# Fitting a minibinder to a YcgL domain

How can a helical binder cover nonpolar side chains, satisfy exposed backbone and pair with positive charges all at once? The YcgL domain-containing protein Sbal195_1903 from Shewanella baltica poses this problem, with strands that carry leucine, valine, methionine and phenylalanine among lysines and arginines.

Target sequence: MLCAVYKSSRKADTYLFVKKRDCFDDVPAPLMEMFGVPKLVMVFPIAKRDALGMADIQKVRAAMEENGFYLQIPPPQVNLLAEHKLSLGIKD

Starting 86-residue minibinder: SRARRAISKLIEKLKEHPEFAGGVLEELAENKDRILEKLKNYSPEMRDAFLEQLEIFEKELVTMTRLERTMMRQLISDFIEDILNQ

Backbone model:
């Protein structure tokens, strides 16, 4: 299974992993608005990797299988996580 | 061909920026003809992914972060090893 990785133009050190190049159908629209214009940075077969320098490969695989994407963000410091959850949660 | 062009362009770009080349320049330059021959039998999906990575690295080499370049060099090296050992 291939993985395409995009870098956020609006959020520092933020990357979006999807199953297919140029396909964001499974990514919630509020997330894409927060993320900005995506820039393709990598395409690789995820099954061949034991680790990624920027992400936990097992978390990426689980999210890709379950949700169709994986969002890698920097660690939260001050309420950044709460703001992020609001931007992702349409029903909350 | 797309394959020959992608490999040649990346080799030339890495020669212009040797500080970013790591071992990938030598892997490509020393094995170019073998890689091209072996790609003929590589799966179409994996071949397209390999060529896409070469093209991205060539295009974005200077603008990438150090972490991104390090990962890209490792991914390309992994592809080359897989291609040559099939």
């Amino acid at each position: 299974m291939l993985c395409a990785v995009y870098k956020s133009s609006r959020k520092a050190d933020t990357y979006l992993f999807v199953k297919k190049r140029d396909c964001f159908d499974d990514v919630p629209a509020p997330l894409m608005e927060m993320f900005g214009v995506p820039k393709l940075v990598m395409v690789f077969p995820i099954a061949k990797r034991d680790a990624l320098g920027m992400a936990d490969i097992q978390k990426v695989r689980a999210a890709m299988e379950e949700n169709g994407f994986y969002l890698q963000i920097p660690p939260p410091q001050v309420n950044l996580l709460a703001e992020h959850k609001l931007s992702l949660g349409i029903k909350d | 061909s797309r394959a020959r062009r992608a490999i040649s362009k990346l080799i030339e770009k890495l020669k212009e920026h040797p500080e970013f080349a790591g071992g990938v320049l030598e892997e490509l330059a020393e094995n170019k003809d073998r890689i091209l021959e072996k790609l003929k039998n590589y799966s179409p999906e994996m071949r397209d992914a390999f060529l896409e990575q070469l093209e991205i690295f060539e295009k974005e080499l200077v603008t990438m972060t150090r972490l991104e370049r390090t990962m890209m060099r490792q991914l390309i090296s992994d592809f080359i090893e897989d291609i040559l050992n099939q």

All structures and outcomes here are computed, with nothing measured in a laboratory. The binder meets the target through its third and fourth helices. Each candidate adds mutations to the best design so far, the incumbent, and is compared with it. Mutations are always in the binder.

## The third helix and the target's strands

Problem: Would methionine in place of Glu45 and arginine in place of Ile56 be worth keeping?

Solution: No, predicted binding declines. In the incumbent, Glu45 rests against target Leu2, and Ile56 against target Leu40 and Val41. Arginine's charge may suit that nonpolar pair poorly, but the candidate has no reliable modelled placement, and either mutation could be responsible.

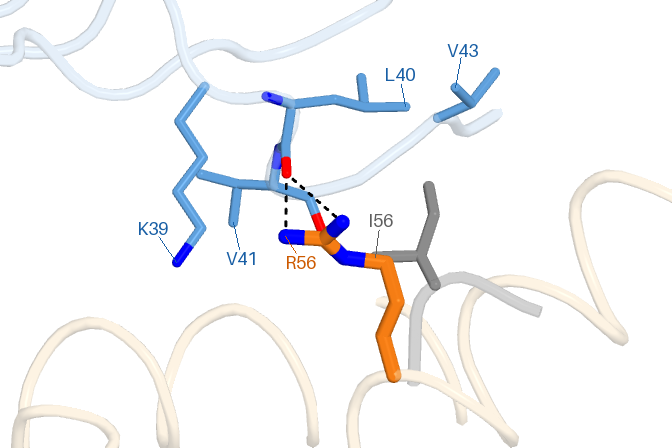
Arginine in place of Ile56 near target Leu40 and Val41, with the old side chain gray, the new one orange and target residues blue. Only one of the repeated predictions is pictured each time, with dashes for its possible hydrogen bonds; some don't hold up in repeat predictions, and the text doesn't count them.

Problem: Would tyrosine in place of Ile56 and aspartate in place of Glu60 give a better binder?

Solution: No, a worse one is predicted. The new contacts are uncertain. Tyrosine may be too bulky where isoleucine fits, while the shorter aspartate may lose Glu60's salt bridge to target Lys39.

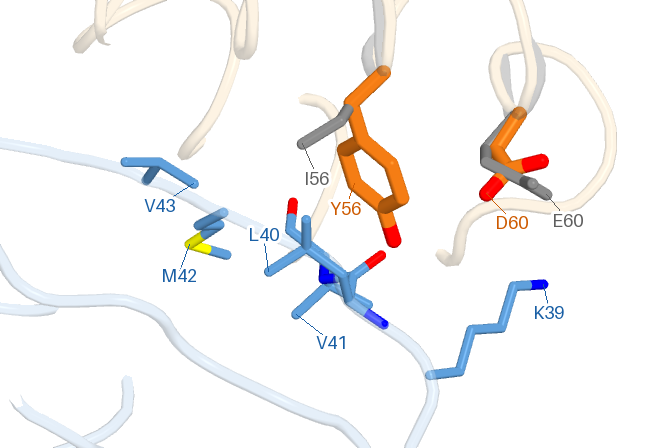
Tyrosine in place of Ile56 and aspartate in place of Glu60, near target Lys39, Leu40 and Val41.

## Charged side chains on both helices

Problem: What happens with methionine in place of Glu68 and aspartate in place of Gln74?

Solution: Modelled binding weakens. Glu68 forms a salt bridge with target Lys7 and a hydrogen bond with target Tyr15, chemistry that methionine cannot reproduce. Gln74 only grazes target Arg49, so losing Glu68 seems the likelier cause, though no dependable structure confirms it.

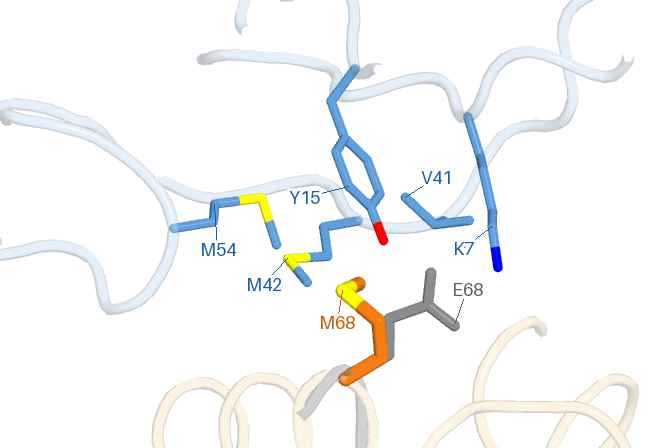
Methionine in place of Glu68, near target Lys7 and Tyr15.

Problem: Does binding get better or worse with aspartate in place of both Glu45 and Glu60?

Solution: Most likely neither, by prediction. The shortened side chains only brush target Leu2, Lys39 and Leu40, and the salt bridge to Lys39 disappears. That bridge appears dispensable, which casts suspicion on tyrosine at position 56 in the earlier pairing.

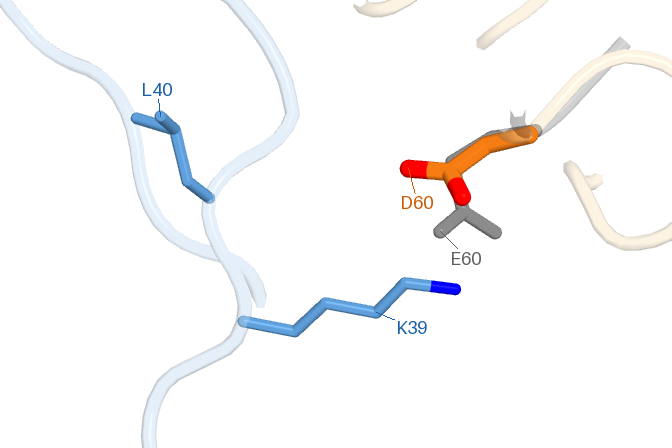
Aspartate in place of Glu60, near target Lys39 and Leu40.

Problem: Is arginine in place of both Glu45 and Gln74 a neutral change?

Solution: No, it is predicted to be detrimental. The original residues lie by target Leu2 and Arg49, respectively. Added positive charge may be repelled by this basic site, but where the arginines settle is unclear.

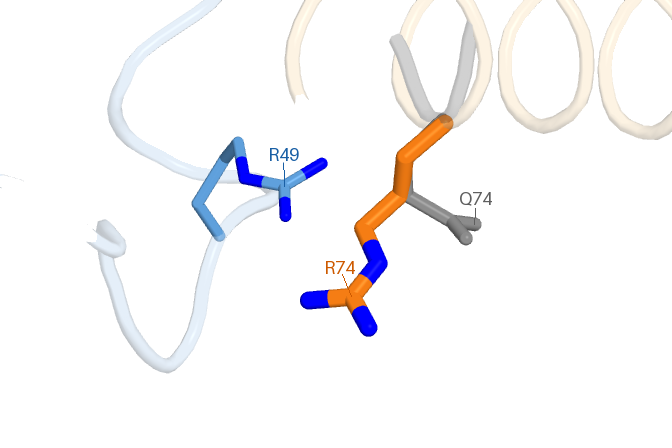
Arginine in place of Gln74, near target Arg49.

## The nonpolar centre and its borders

Problem: Would tryptophan in place of Glu60 and tyrosine in place of Phe79 be worth adopting?

Solution: Not especially; computed binding barely changes. Tryptophan lies against target Lys39 without the salt bridge. Tyrosine retains the contact with target Pro45 and adds a hydrogen bond to the backbone of target Val43. Binder Gln53 gains one to the backbone of target Val41, while binder Met72 leaves target Met42. Gains and losses may cancel.

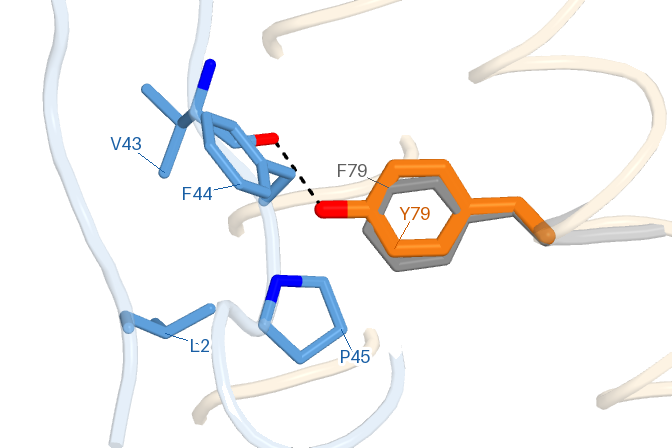
Tyrosine in place of Phe79, near target Val43, Phe44 and Pro45.

Problem: Would asparagine in place of Glu60 and valine in place of Leu75 make a better binder?

Solution: No, an equivalent one is expected. Asparagine scarcely reaches target Lys39. Leu75 touches target Met42, Phe44 and Arg49, whereas the smaller valine keeps only Phe44. Binder Gln53 now meets target Met42, perhaps compensating.

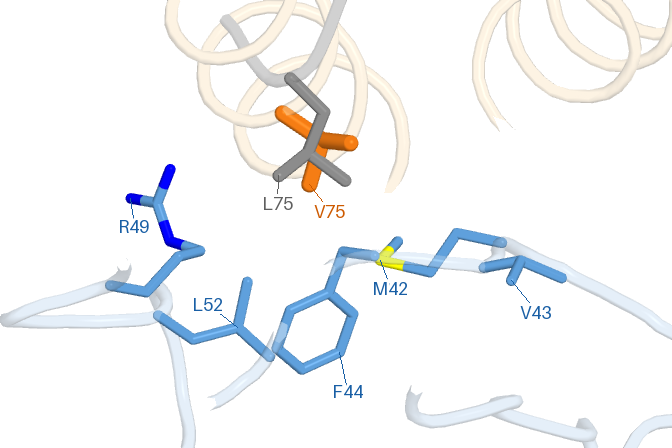
Valine in place of Leu75, near target Met42, Phe44 and Arg49.

Problem: What follows from glutamine in place of Met46 and alanine in place of Asp78?

Solution: Binding gets weaker in the prediction. Met46 covers target Pro45, and Asp78 pairs with target Arg49. The mutations make the first position more polar and strip the charge from the second. Either could matter, and the resulting arrangement is unresolved.

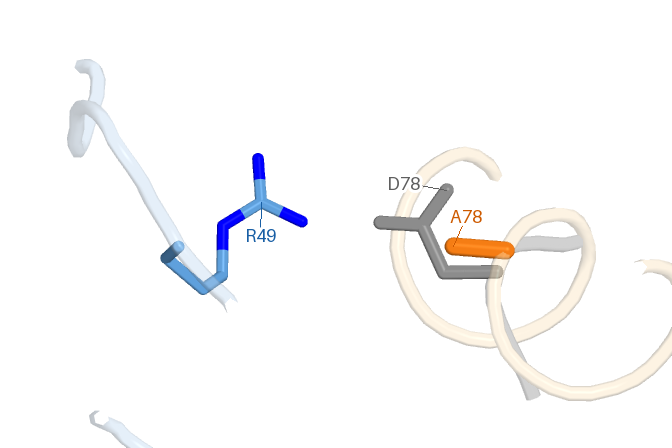
Alanine in place of Asp78, near target Arg49.

Problem: Is binding better or worse with leucine in place of Gln53 and tyrosine in place of Thr65?

Solution: Most likely worse, as modelled. Gln53 hydrogen-bonds to the backbone of target Val43, which a leucine side chain cannot do. Thr65, in a loop, skims target Lys7, where tyrosine might crowd. No trustworthy structure separates these explanations.

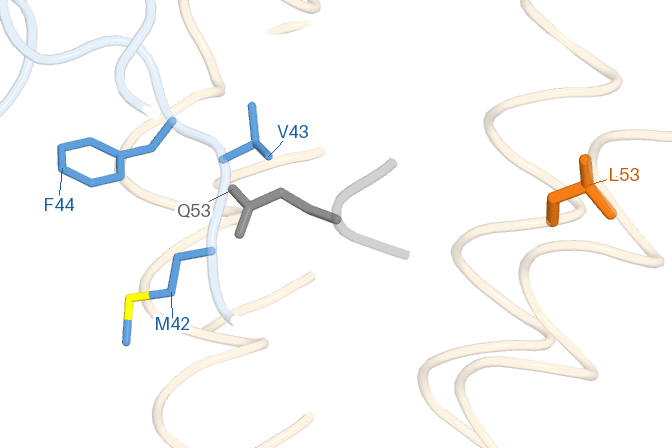
Leucine in place of Gln53, near target Met42, Val43 and Phe44.

Problem: Is it neutral to put valine in place of Met46 and tryptophan in place of Asp78?

Solution: No, predicted binding suffers. Valine may fall short of target Pro45, and tryptophan cannot form the salt bridge to target Arg49. The new geometry is uncertain, and because these positions again change together, their contributions stay entangled.

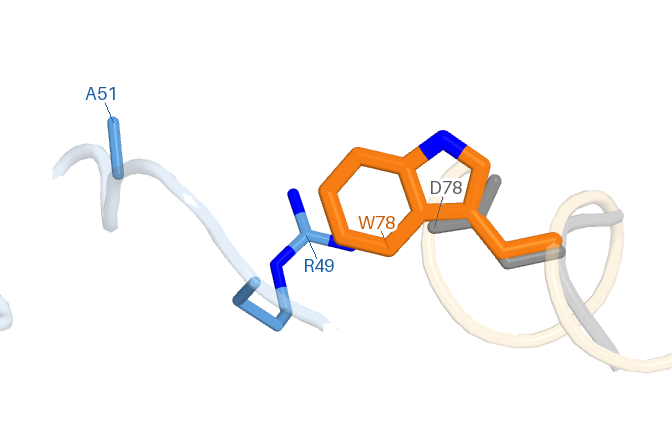
Tryptophan in place of Asp78, near target Arg49 and Ala51.

Problem: Are aspartate in place of Glu19 and valine in place of Leu75 worth keeping?

Solution: Not especially; predicted binding hardly moves. Binder position 19 sits in a loop and makes no lasting target contact with either side chain. Valine again keeps only target Phe44 as binder Gln53 picks up target Met42, suggesting that position 75 tolerates a smaller nonpolar residue.

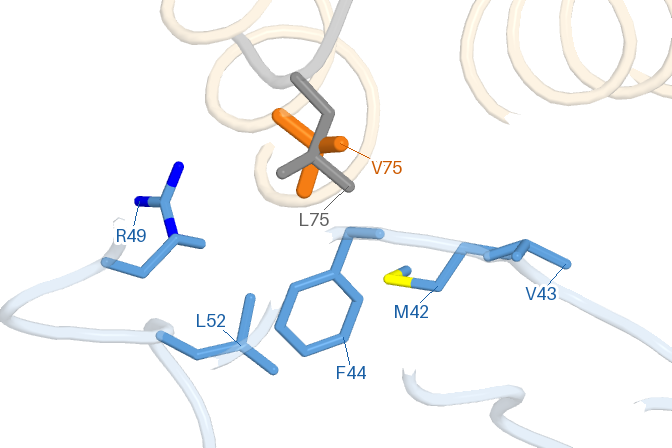
Valine in place of Leu75, beside target Met42 and Phe44.

Problem: Would alanine in place of Glu68 and tyrosine in place of Phe79 improve on the incumbent?

Solution: No, this is computed to be a worse binder. Its placement is unreliable, but alanine cannot supply Glu68's polar bonds to target Lys7 and Tyr15. Since tyrosine at position 79 is tolerated in another pairing, losing the glutamate is the more plausible cause. The starting design remains the incumbent.

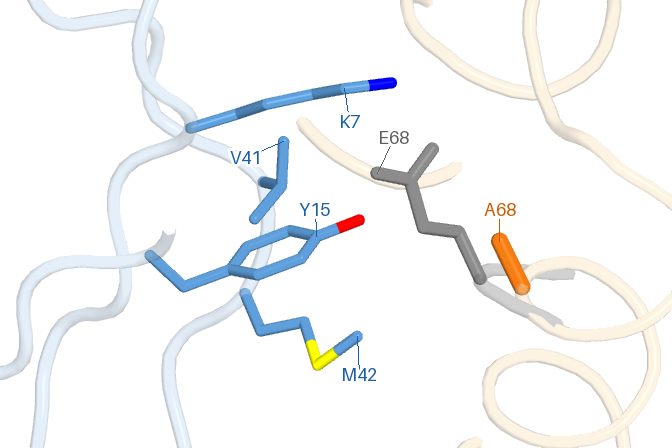
Alanine in place of Glu68, near target Lys7 and Tyr15.

## Around target Arg21, Val43 and Lys7

Problem: What happens with leucine in place of Glu52 and valine in place of Leu75?

Solution: Predicted binding improves, and both mutations pass into the new incumbent. Binder Leu52 leans on target Arg21, giving up glutamate's salt bridge there and its contact with target Val43. Binder Asp48 takes over the bridge. As before, valine touches target Phe44 and binder Gln53 gains target Met42.

Valine makes little difference in its other pairings, so leucine plausibly drives the gain, perhaps by covering the arginine's hydrocarbon stem while aspartate meets its charge. A joint effect remains possible.

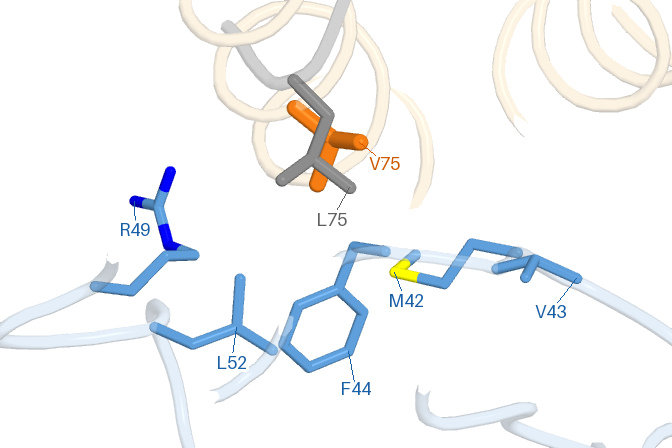
Valine in place of Leu75, with target Met42, Phe44 and Arg49.

Problem: Does binding get better or worse with phenylalanine in place of Leu52 and valine in place of Gln53?

Solution: Far worse, according to the prediction. The ring may crowd target Arg21, and valine has no side-chain amide to offer the backbone of target Val43. Both ideas rest on the incumbent's contacts, since the candidate's cannot be assigned.

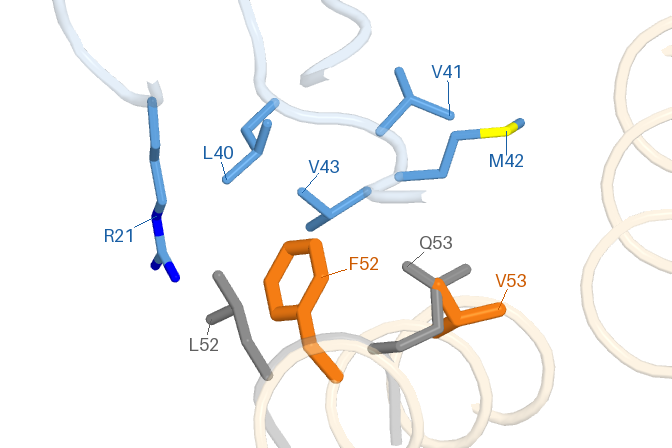
Phenylalanine in place of Leu52 and valine in place of Gln53, near target Arg21 and Val43.

Problem: Is glutamate in place of Leu52, with aspartate in place of Glu68, a neutral change?

Solution: No, it is strongly detrimental to modelled binding. The first mutation reverses part of the earlier improvement, beside target Arg21. The second keeps the charge but shortens its reach, possibly too much for target Lys7 and Tyr15. No credible complex emerges, and both may contribute.

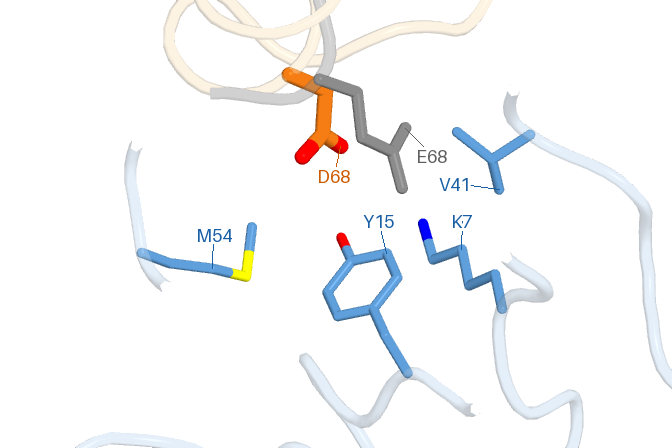
Aspartate in place of Glu68, near target Lys7 and Tyr15.

Problem: Would aspartate in place of Ser8 and asparagine in place of Gln53 be worth keeping?

Solution: Yes, predicted binding improves greatly, and both are kept. Position 8, in the binder's first helix, has no persistent target contact before or after. Asparagine preserves the hydrogen bond to the backbone of target Val43 but leaves target Met42, and binder Phe79 loses a contact with target Phe44. A shorter amide may be easier to hold in place, but the contacts do not explain so large a gain, and neither mutation is tested alone.

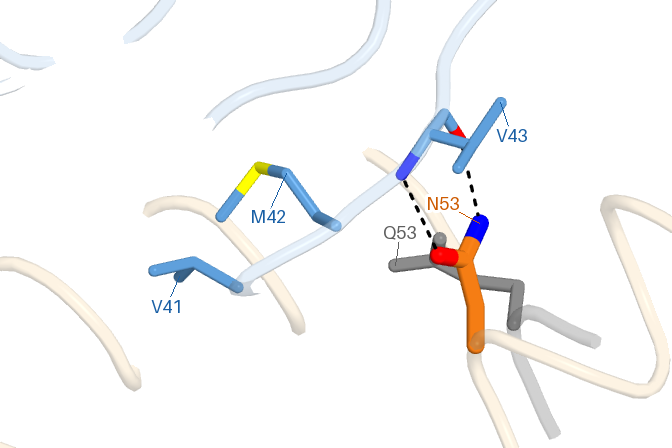
Asparagine in place of Gln53, near target Val41, Met42 and Val43.

## The whole interface

The best design by prediction differs from the start by Asp8, Leu52, Asn53 and Val75, and is expected to bind far better.

Its sequence: SRARRAIDKLIEKLKEHPEFAGGVLEELAENKDRILEKLKNYSPEMRDAFLLNLEIFEKELVTMTRLERTMMRQVISDFIEDILNQ

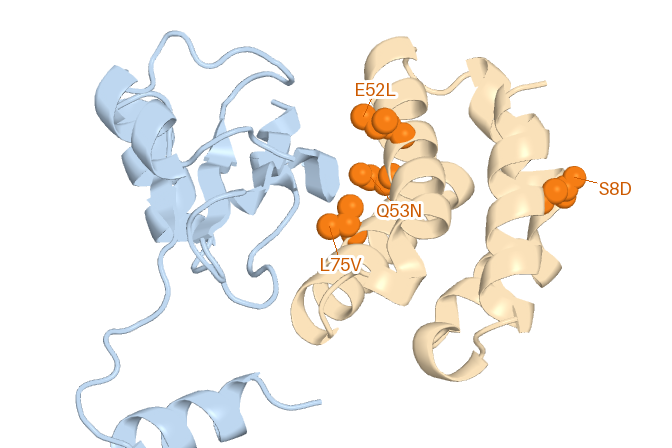
The final complex, with the target pale blue, the binder pale orange and side chains that differ from the start as orange spheres.

The predictions favor nonpolar cover for the target's strands, held by well-placed polar groups. On the binder, that means leucine at 52 against target Arg21, isoleucine at 56 against target Leu40 and Val41, and valine or leucine at 75 against target Phe44. Methionine at 46 and an aromatic ring at 79 cover target Pro45.

The favored polar partners are an amide at 53 for the backbone of target Val43, glutamate at 68 for target Lys7 and Tyr15, and aspartates at 48 and 78 for target Arg21 and Arg49. Binder position 60 appears permissive.

With the caution that every mutation is judged in a pair, the predictions disfavor nonpolar residues at 53, arginine or tyrosine at 56, a shorter or uncharged residue at 68, arginines at both 45 and 74, and replacing Met46 and Asp78 together.